A nanobody against an archaeal PRC-barrel domain

The surface this nanobody covers on its target, a PRC-barrel domain protein from Candidatus Thermoplasmatota, is built mostly of strands and loops. The strands present a hydrophobic patch of leucine, valine and methionine, bordered by acidic loops and a few lysines. Every structure and outcome here is a computed prediction, and real binding may differ.

The target sequence: MAPEVMFLSELRGKTVLTEDGELLGKLDNVEIDTETGEIKHLLVVTEGEAEAAKKGFERDSKGRLKIPFKNMKAIKDVIMIEVGKKGFI

The starting nanobody: QVQLVESGGGLVQPGRSLRLSCAASGYDLSDYLVAWYRQAPGKQRELVASISKKGNTSYADSVKGRFTISRDNGKNTVYLQMNSLKPEDTAVYYCNVVGSDYWGQGTQVTVSS

Residues are numbered sequentially along each chain, not by an antibody scheme. At the start, the binder's framework supplies much of the interface. Its Tyr37 and Leu47 rest on the target's Val78, with Leu47 also covering Thr15 and Leu17. Binder residues Arg45, Glu46 and Lys64 form salt bridges with the target's Asp77, Lys26 and Glu49, respectively, while the binder's Gln44 and Asp61 hydrogen-bond near Glu10 and Glu47 of the target. CDR1 and CDR2 meet the target around Gly21, and CDR3 lies toward its Lys76 and Met80. Each variant is made from the working design, the best one so far, and compared with it.

With aspartate in place of Ser58 in CDR2, the predicted bond with the target is weaker than in the starting design. The serine hydrogen-bonds to the backbone of the target's Gly21 and Leu23 and lies against Leu23. The model cannot place the variant reliably, so what the aspartate does in this setting is unknown.

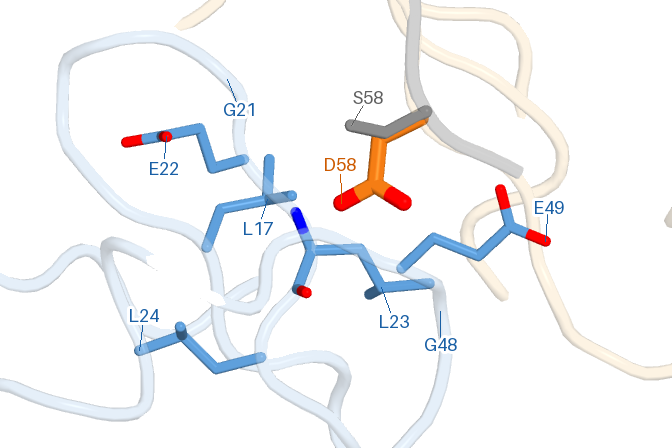
Aspartate in place of Ser58, overlaid on the earlier pose near the target's Gly21, Leu23 and Glu49, with the old side chain gray, the new one orange and target residues blue. Dashes in these pictures mark polar contacts in a single prediction; some don't hold up in repeat predictions, and the text doesn't count them.

Once lysine is introduced in place of Ser52, also in CDR2, the nanobody is expected to bind more weakly. The serine only grazes the target's Asp20. A positive charge would seem to suit that acidic neighbor, but no dependable pose emerges to show such a pairing.

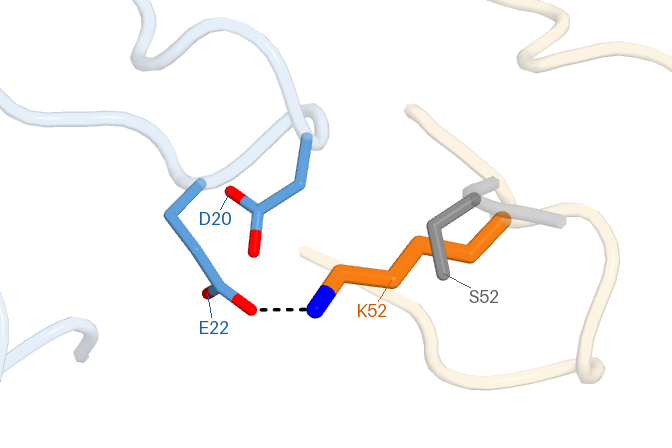
Lysine in place of Ser52, with the target's Asp20 and Glu22.

The short version for lysine in place of Leu33 together with asparagine in place of Asp101: binding is predicted to worsen. Leu33, in CDR1, sits against the target's Gly21, and Asp101, in CDR3, forms a salt bridge with its Lys76. The variant's pose is uncertain, and either charging the leucine's site or neutralizing the aspartate could be responsible.

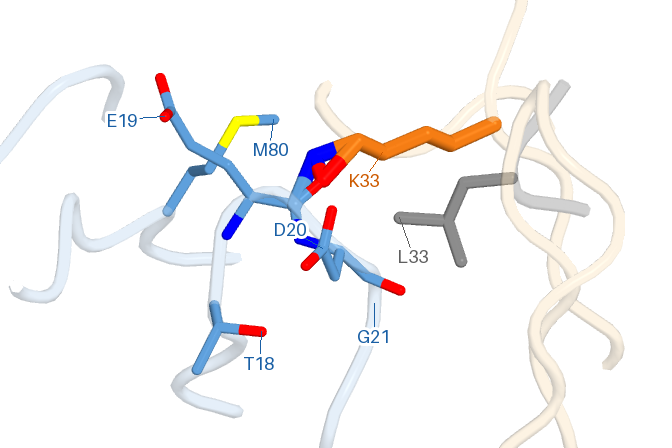
Lysine in place of Leu33, beside the target's Glu19, Asp20 and Gly21.

According to the prediction, the variant with phenylalanine in place of Leu33 binds worse than the working design. It has no trustworthy pose. Since the target's Gly21 lacks a side chain, the leucine lies close to the backbone, where a rigid ring may fit poorly.

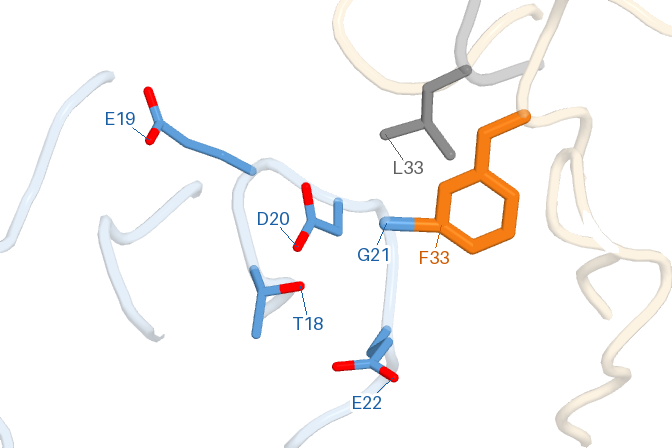
Phenylalanine in place of Leu33, near target residues Thr18 to Glu22.

In the variant with valine in place of Leu33 and glycine in place of Ser50, the computed bond is weaker. Both original residues meet the target's Gly21, the leucine by packing and the CDR2 serine by a hydrogen bond to its backbone. Shortening both may leave this loop poorly supported, but the placement is unreliable and the two effects cannot be separated.

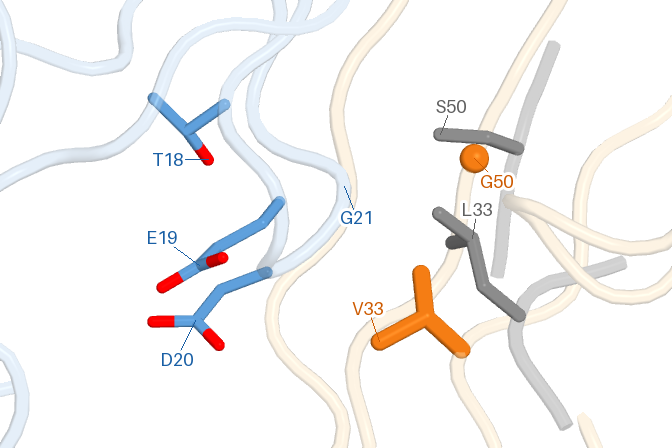
Valine in place of Leu33 and glycine in place of Ser50, with target residues Thr18 to Gly21.

With asparagine in place of Ser52, the nanobody becomes a tighter binder in the model. Where the serine hardly reaches the target's Asp20, the asparagine hydrogen-bonds to that residue's backbone. Its slightly longer, neutral side chain seems to span the gap well. Asn52 joins the working design.

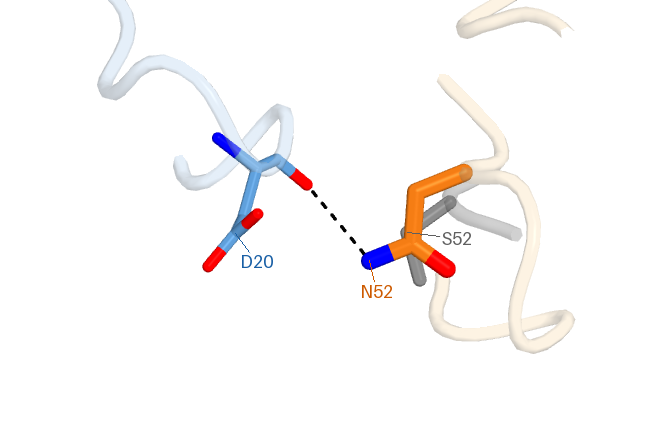
Asparagine in place of Ser52, with the target's Asp20.

For tryptophan in place of Ser58 plus glutamate in place of Val98, the forecast is much worse binding. Ser58 now only brushes the target's Gly21, Glu22 and Leu23, while Val98 in CDR3 rests on its Leu17 and Met80. No credible pose is found. A large ring at the loop or a charge on the hydrophobic patch could each be costly.

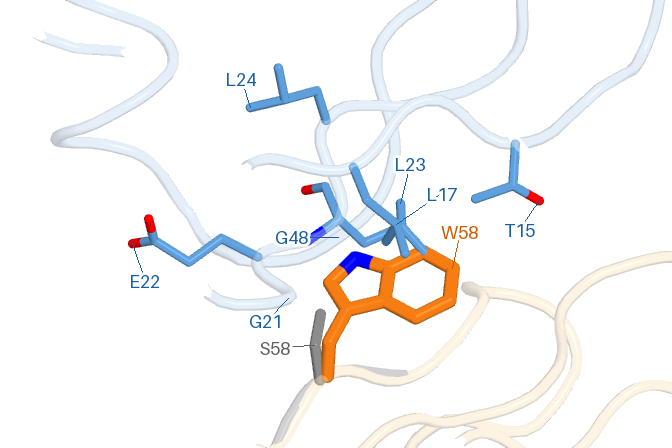
Tryptophan in place of Ser58, overlaid on the earlier pose beside the target's Gly21, Glu22 and Leu23.

The prediction has the variant with methionine in place of Gly99 binding better than the working design. This CDR3 glycine makes no consistent contact, whereas methionine lies across the target's Ala74, Lys76, Val78 and Met80. The binder's neighboring Val98 loses its packing on Leu17 and Met80, but covering this largely nonpolar surface with a flexible hydrophobic chain apparently outweighs that. Met99 is kept.

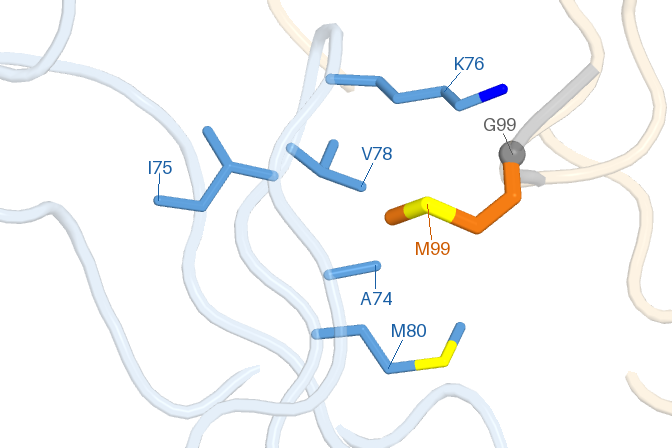
Methionine in place of Gly99, with the target's Ala74, Lys76, Val78 and Met80.

With alanine in place of Ser50 and aspartate in place of Ser58, the modelled bond is stronger. Ala50 gives up the serine's hydrogen bond to the target's Gly21 and only skims Gly21 and Leu23. Asp58 keeps the hydrogen bond to the backbone of the target's Leu23, adds one to the backbone of Glu49, and packs against Leu23, Gly48 and Glu49, despite sharing the glutamate's charge. The binder's Leu47 also gains contact with Leu23, while its Lys64 loses the salt bridge to Glu49.

The same aspartate fared worse on its own in the starting design. The difference could come from Ala50 or from the Asn52 and Met99 now present, so neither new residue can take sole credit. Both are carried forward.

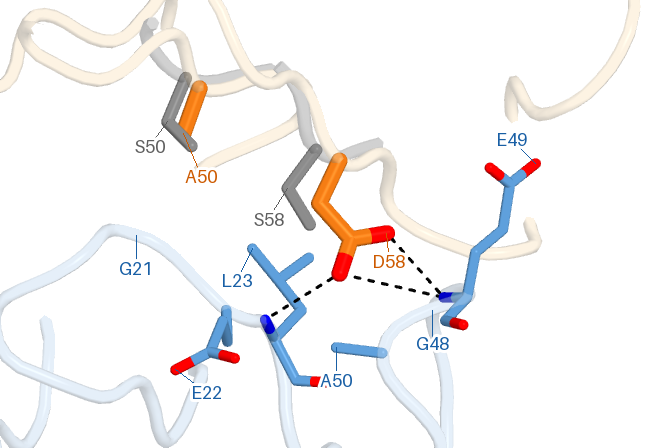
Alanine in place of Ser50 and aspartate in place of Ser58, with the target's Gly21, Leu23, Gly48 and Glu49.

Once threonine goes in place of Leu33, the nanobody is predicted to be a far weaker binder. The leucine at this stage touches the target's Asp20 as well as Gly21, but the shorter, more polar threonine reaches only Gly21. Farther away, the binder's Asp61 loses its backbone hydrogen bond to the target's Glu47, which suggests a shift in how the whole nanobody sits.

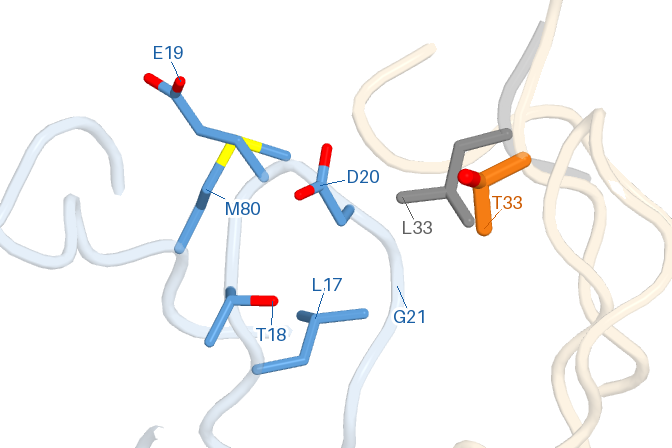
Threonine in place of Leu33, with the target's Asp20 and Gly21.

In short, arginine in place of Asn52 is expected to worsen binding. It packs on the target's Asp20 and Gly21 and forms a salt bridge with Glu22, but gives up the hydrogen bond to the Asp20 backbone. The binder's Val98 regains the target's Leu17, while its Leu33 loses Asp20, and its Leu47 packing and Asp58 hydrogen bond at Leu23 both disappear. Taken with the earlier lysine, this suggests that a long basic side chain disturbs more here than its charge repays.

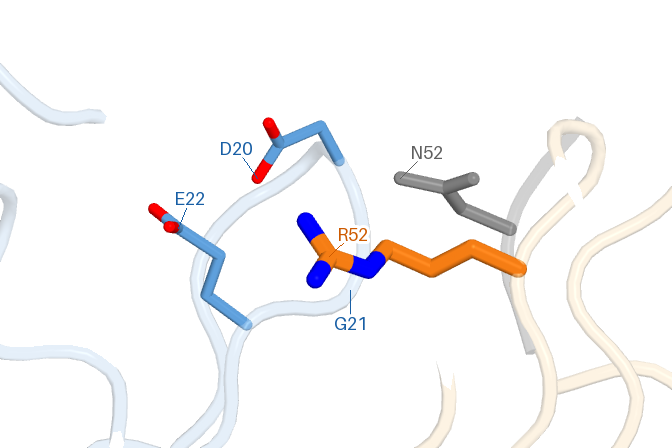
Arginine in place of Asn52, with the target's Asp20, Gly21 and Glu22.

According to the model, phenylalanine in place of Leu33, tried now in the current working design, binds far worse. The leucine's packing on the target's Asp20 and Gly21 gives way to an unresolved pose. The replacements adopted since the earlier attempt have apparently not made this site suit a ring.

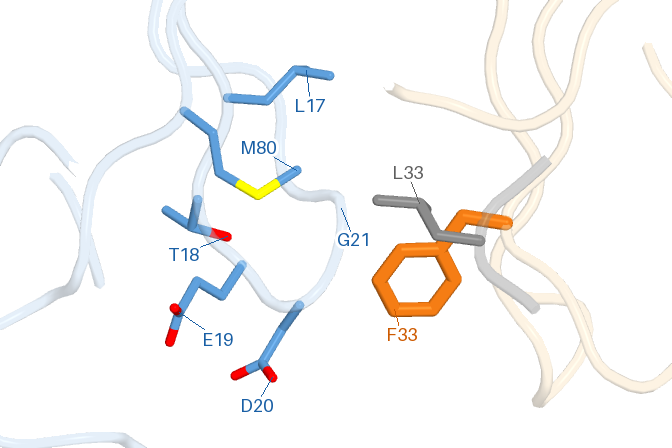
Phenylalanine in place of Leu33, near the target's Leu17, Asp20, Gly21 and Met80.

In the variant with glycine back in place of Met99, the predicted bond is much weaker. This removes the side chain covering the target's Ala74, Lys76, Val78 and Met80, and the model no longer settles on a pose. The reversal supports the idea that the methionine anchors CDR3.

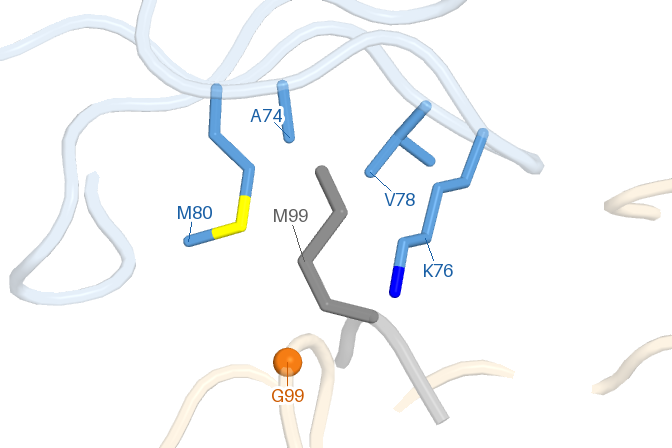
Glycine in place of Met99, with the target's Ala74, Lys76, Val78 and Met80.

With serine in place of Leu33, the nanobody becomes a much weaker binder by calculation. There is no reliable structure to inspect, but so small and polar a residue is unlikely to reproduce the leucine's packing on the target's Asp20 and Gly21.

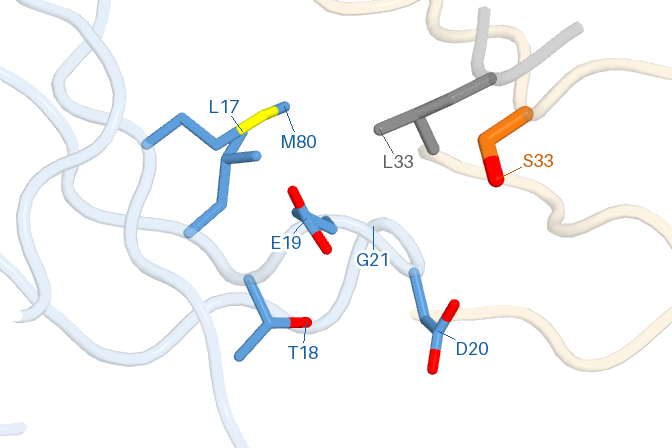
Serine in place of Leu33, near target residues Leu17 to Gly21.

The brief verdict on isoleucine in place of Leu33 is far worse predicted binding. Isoleucine touches the target's Asp20 and Gly21 just as leucine does, so the local contacts do not explain the drop. Elsewhere, the binder's Val98 picks up the target's Leu17, but its Gln44 loses a hydrogen bond to Lys14, its Leu47 loses Leu23 and its Met99 loses Val78. Branching nearer the backbone may nudge the nanobody out of position, which would make shape matter as well as hydrophobicity.

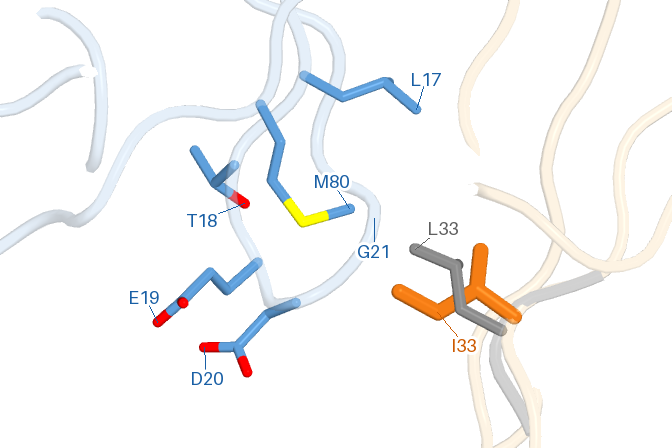
Isoleucine in place of Leu33, with the target's Asp20 and Gly21.

The variant with histidine in place of Asp101 is predicted to bind far worse than the working design. Histidine cannot supply the negative charge that pairs with the target's Lys76. Although the variant cannot be placed with confidence, this single replacement suggests that the salt bridge matters.

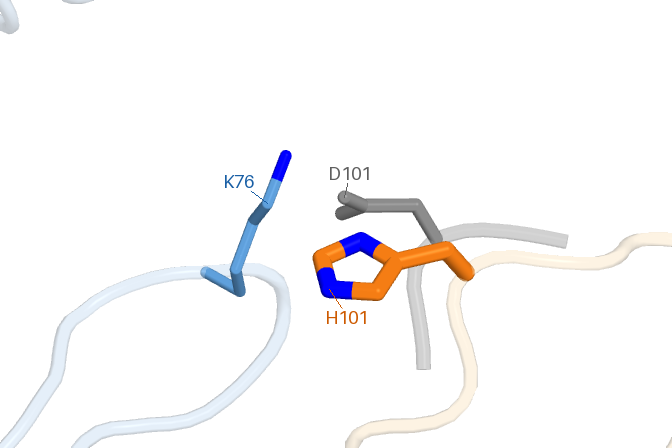
Histidine in place of Asp101, with the target's Lys76.

With arginine in place of Tyr59 in CDR2, the computed bond with the target is stronger. The tyrosine makes only glancing contact with the target's Leu23 and Gly48, whereas arginine lies along Glu49 and forms a salt bridge with it. The binder's Asp58 gains a hydrogen bond to the backbone of the target's Ala50, though Leu33 slips off Asp20. The new positive charge plausibly eases the closeness of Asp58 to the target's glutamate. Arg59 enters the working design.

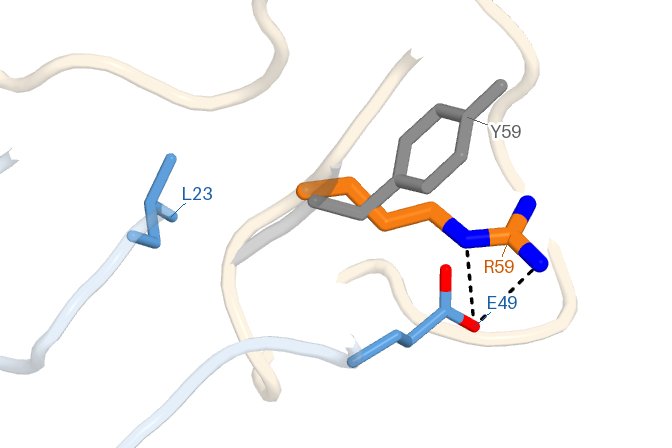
Arginine in place of Tyr59, with the target's Leu23 and Glu49.

Once arginine is put in place of Asp58, the nanobody is expected to bind far more weakly. The arginine forms salt bridges with the target's Glu22 and Glu49 and packs on Glu22 and Leu23, but the aspartate's hydrogen bonds to the backbone of Leu23, Glu49 and Ala50 are gone. The binder's Arg59 also stops packing on Glu49, and its Asp61 loses the backbone hydrogen bond to the target's Glu47. In this setting, a short acceptor fitted against the backbone seems worth more than complementary charge.

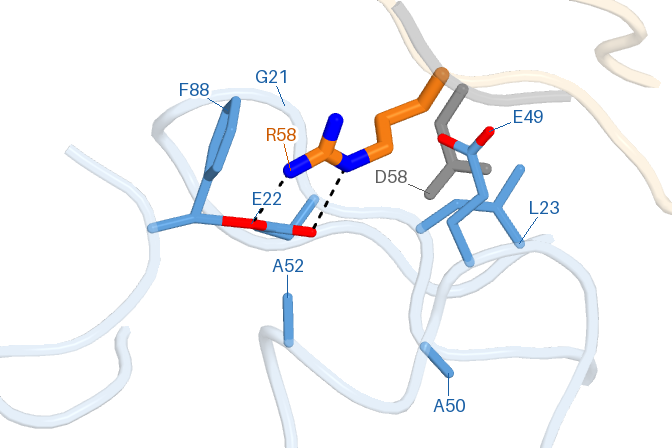
Arginine in place of Asp58, with the target's Glu22, Leu23, Glu49 and Ala50.

The short version for proline in place of Val98: much worse binding is predicted. By now the valine only grazes the target's Val78 and Met80, and proline is similarly light on these and on Leu17 and Lys76. The binder's Asn52 and Asp58 gain packing on the target's Asp20 and Glu22, respectively, while Asp61 loses its backbone hydrogen bond to Glu47. These changes hardly account for so large a fall, and proline may instead distort the backbone leading to Met99.

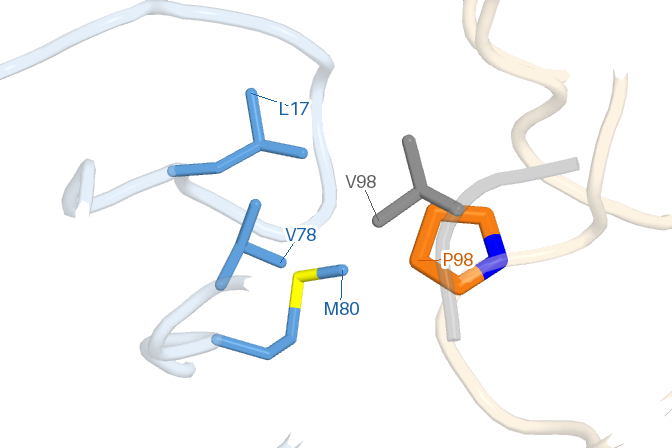
Proline in place of Val98, with the target's Leu17, Val78 and Met80.

The best design overall carries Ala50, Asn52, Asp58, Arg59 and Met99. It is predicted to bind far better than the starting nanobody, and its interface is modelled with confidence.

Its sequence: QVQLVESGGGLVQPGRSLRLSCAASGYDLSDYLVAWYRQAPGKQRELVAAINKKGNTDRADSVKGRFTISRDNGKNTVYLQMNSLKPEDTAVYYCNVVMSDYWGQGTQVTVSS

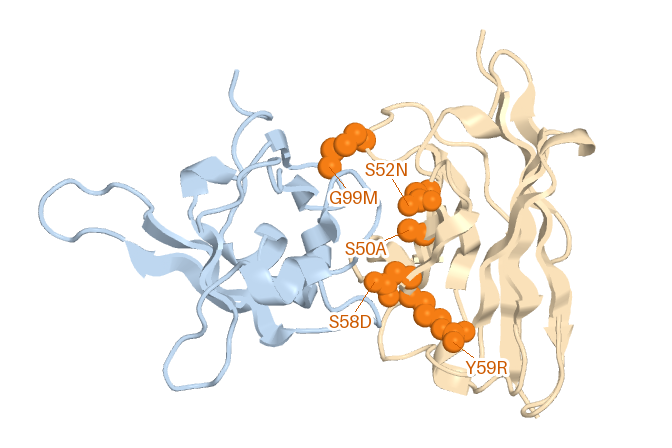
The final complex, with the target pale blue, the binder pale orange and the side chains that differ from the start as orange spheres.

For this target, the predictions favor a binder that covers the hydrophobic strands and hydrogen-bonds to the backbone of the acidic loops. In CDR3, that means a flexible hydrophobic residue, Met99, over the target's Val78 and Met80, an acidic Asp101 facing its Lys76, and valine retained at position 98. In CDR2, it means a compact amide, Asn52, at the backbone of the target's Asp20, and Asp58 at the backbone of Leu23, Glu49 and Ala50. That aspartate is favored only in a design that also has Ala50, Asn52 and Met99 on the binder, and it is well complemented by a basic Arg59 facing the target's Glu49. In CDR1, leucine at position 33, against the target's Gly21, outperforms every alternative tried. The framework contacts persist without having been varied, notably Leu47 on the target's Thr15, Leu23 and Val78, Asp61 at its Glu47 and Gly48, and the salt bridges of Arg45 and Glu46.

The predictions argue against changing the size or branching of the binder's residue 33, putting proline at 98, stripping the side chain from 99 or removing the charge at 101. They also discourage adding positive charge simply because the surface is acidic. Arginine helps at binder position 59, where it displaces little, but at 52 and 58 its salt bridges come at the expense of backbone hydrogen bonds that appear to matter more.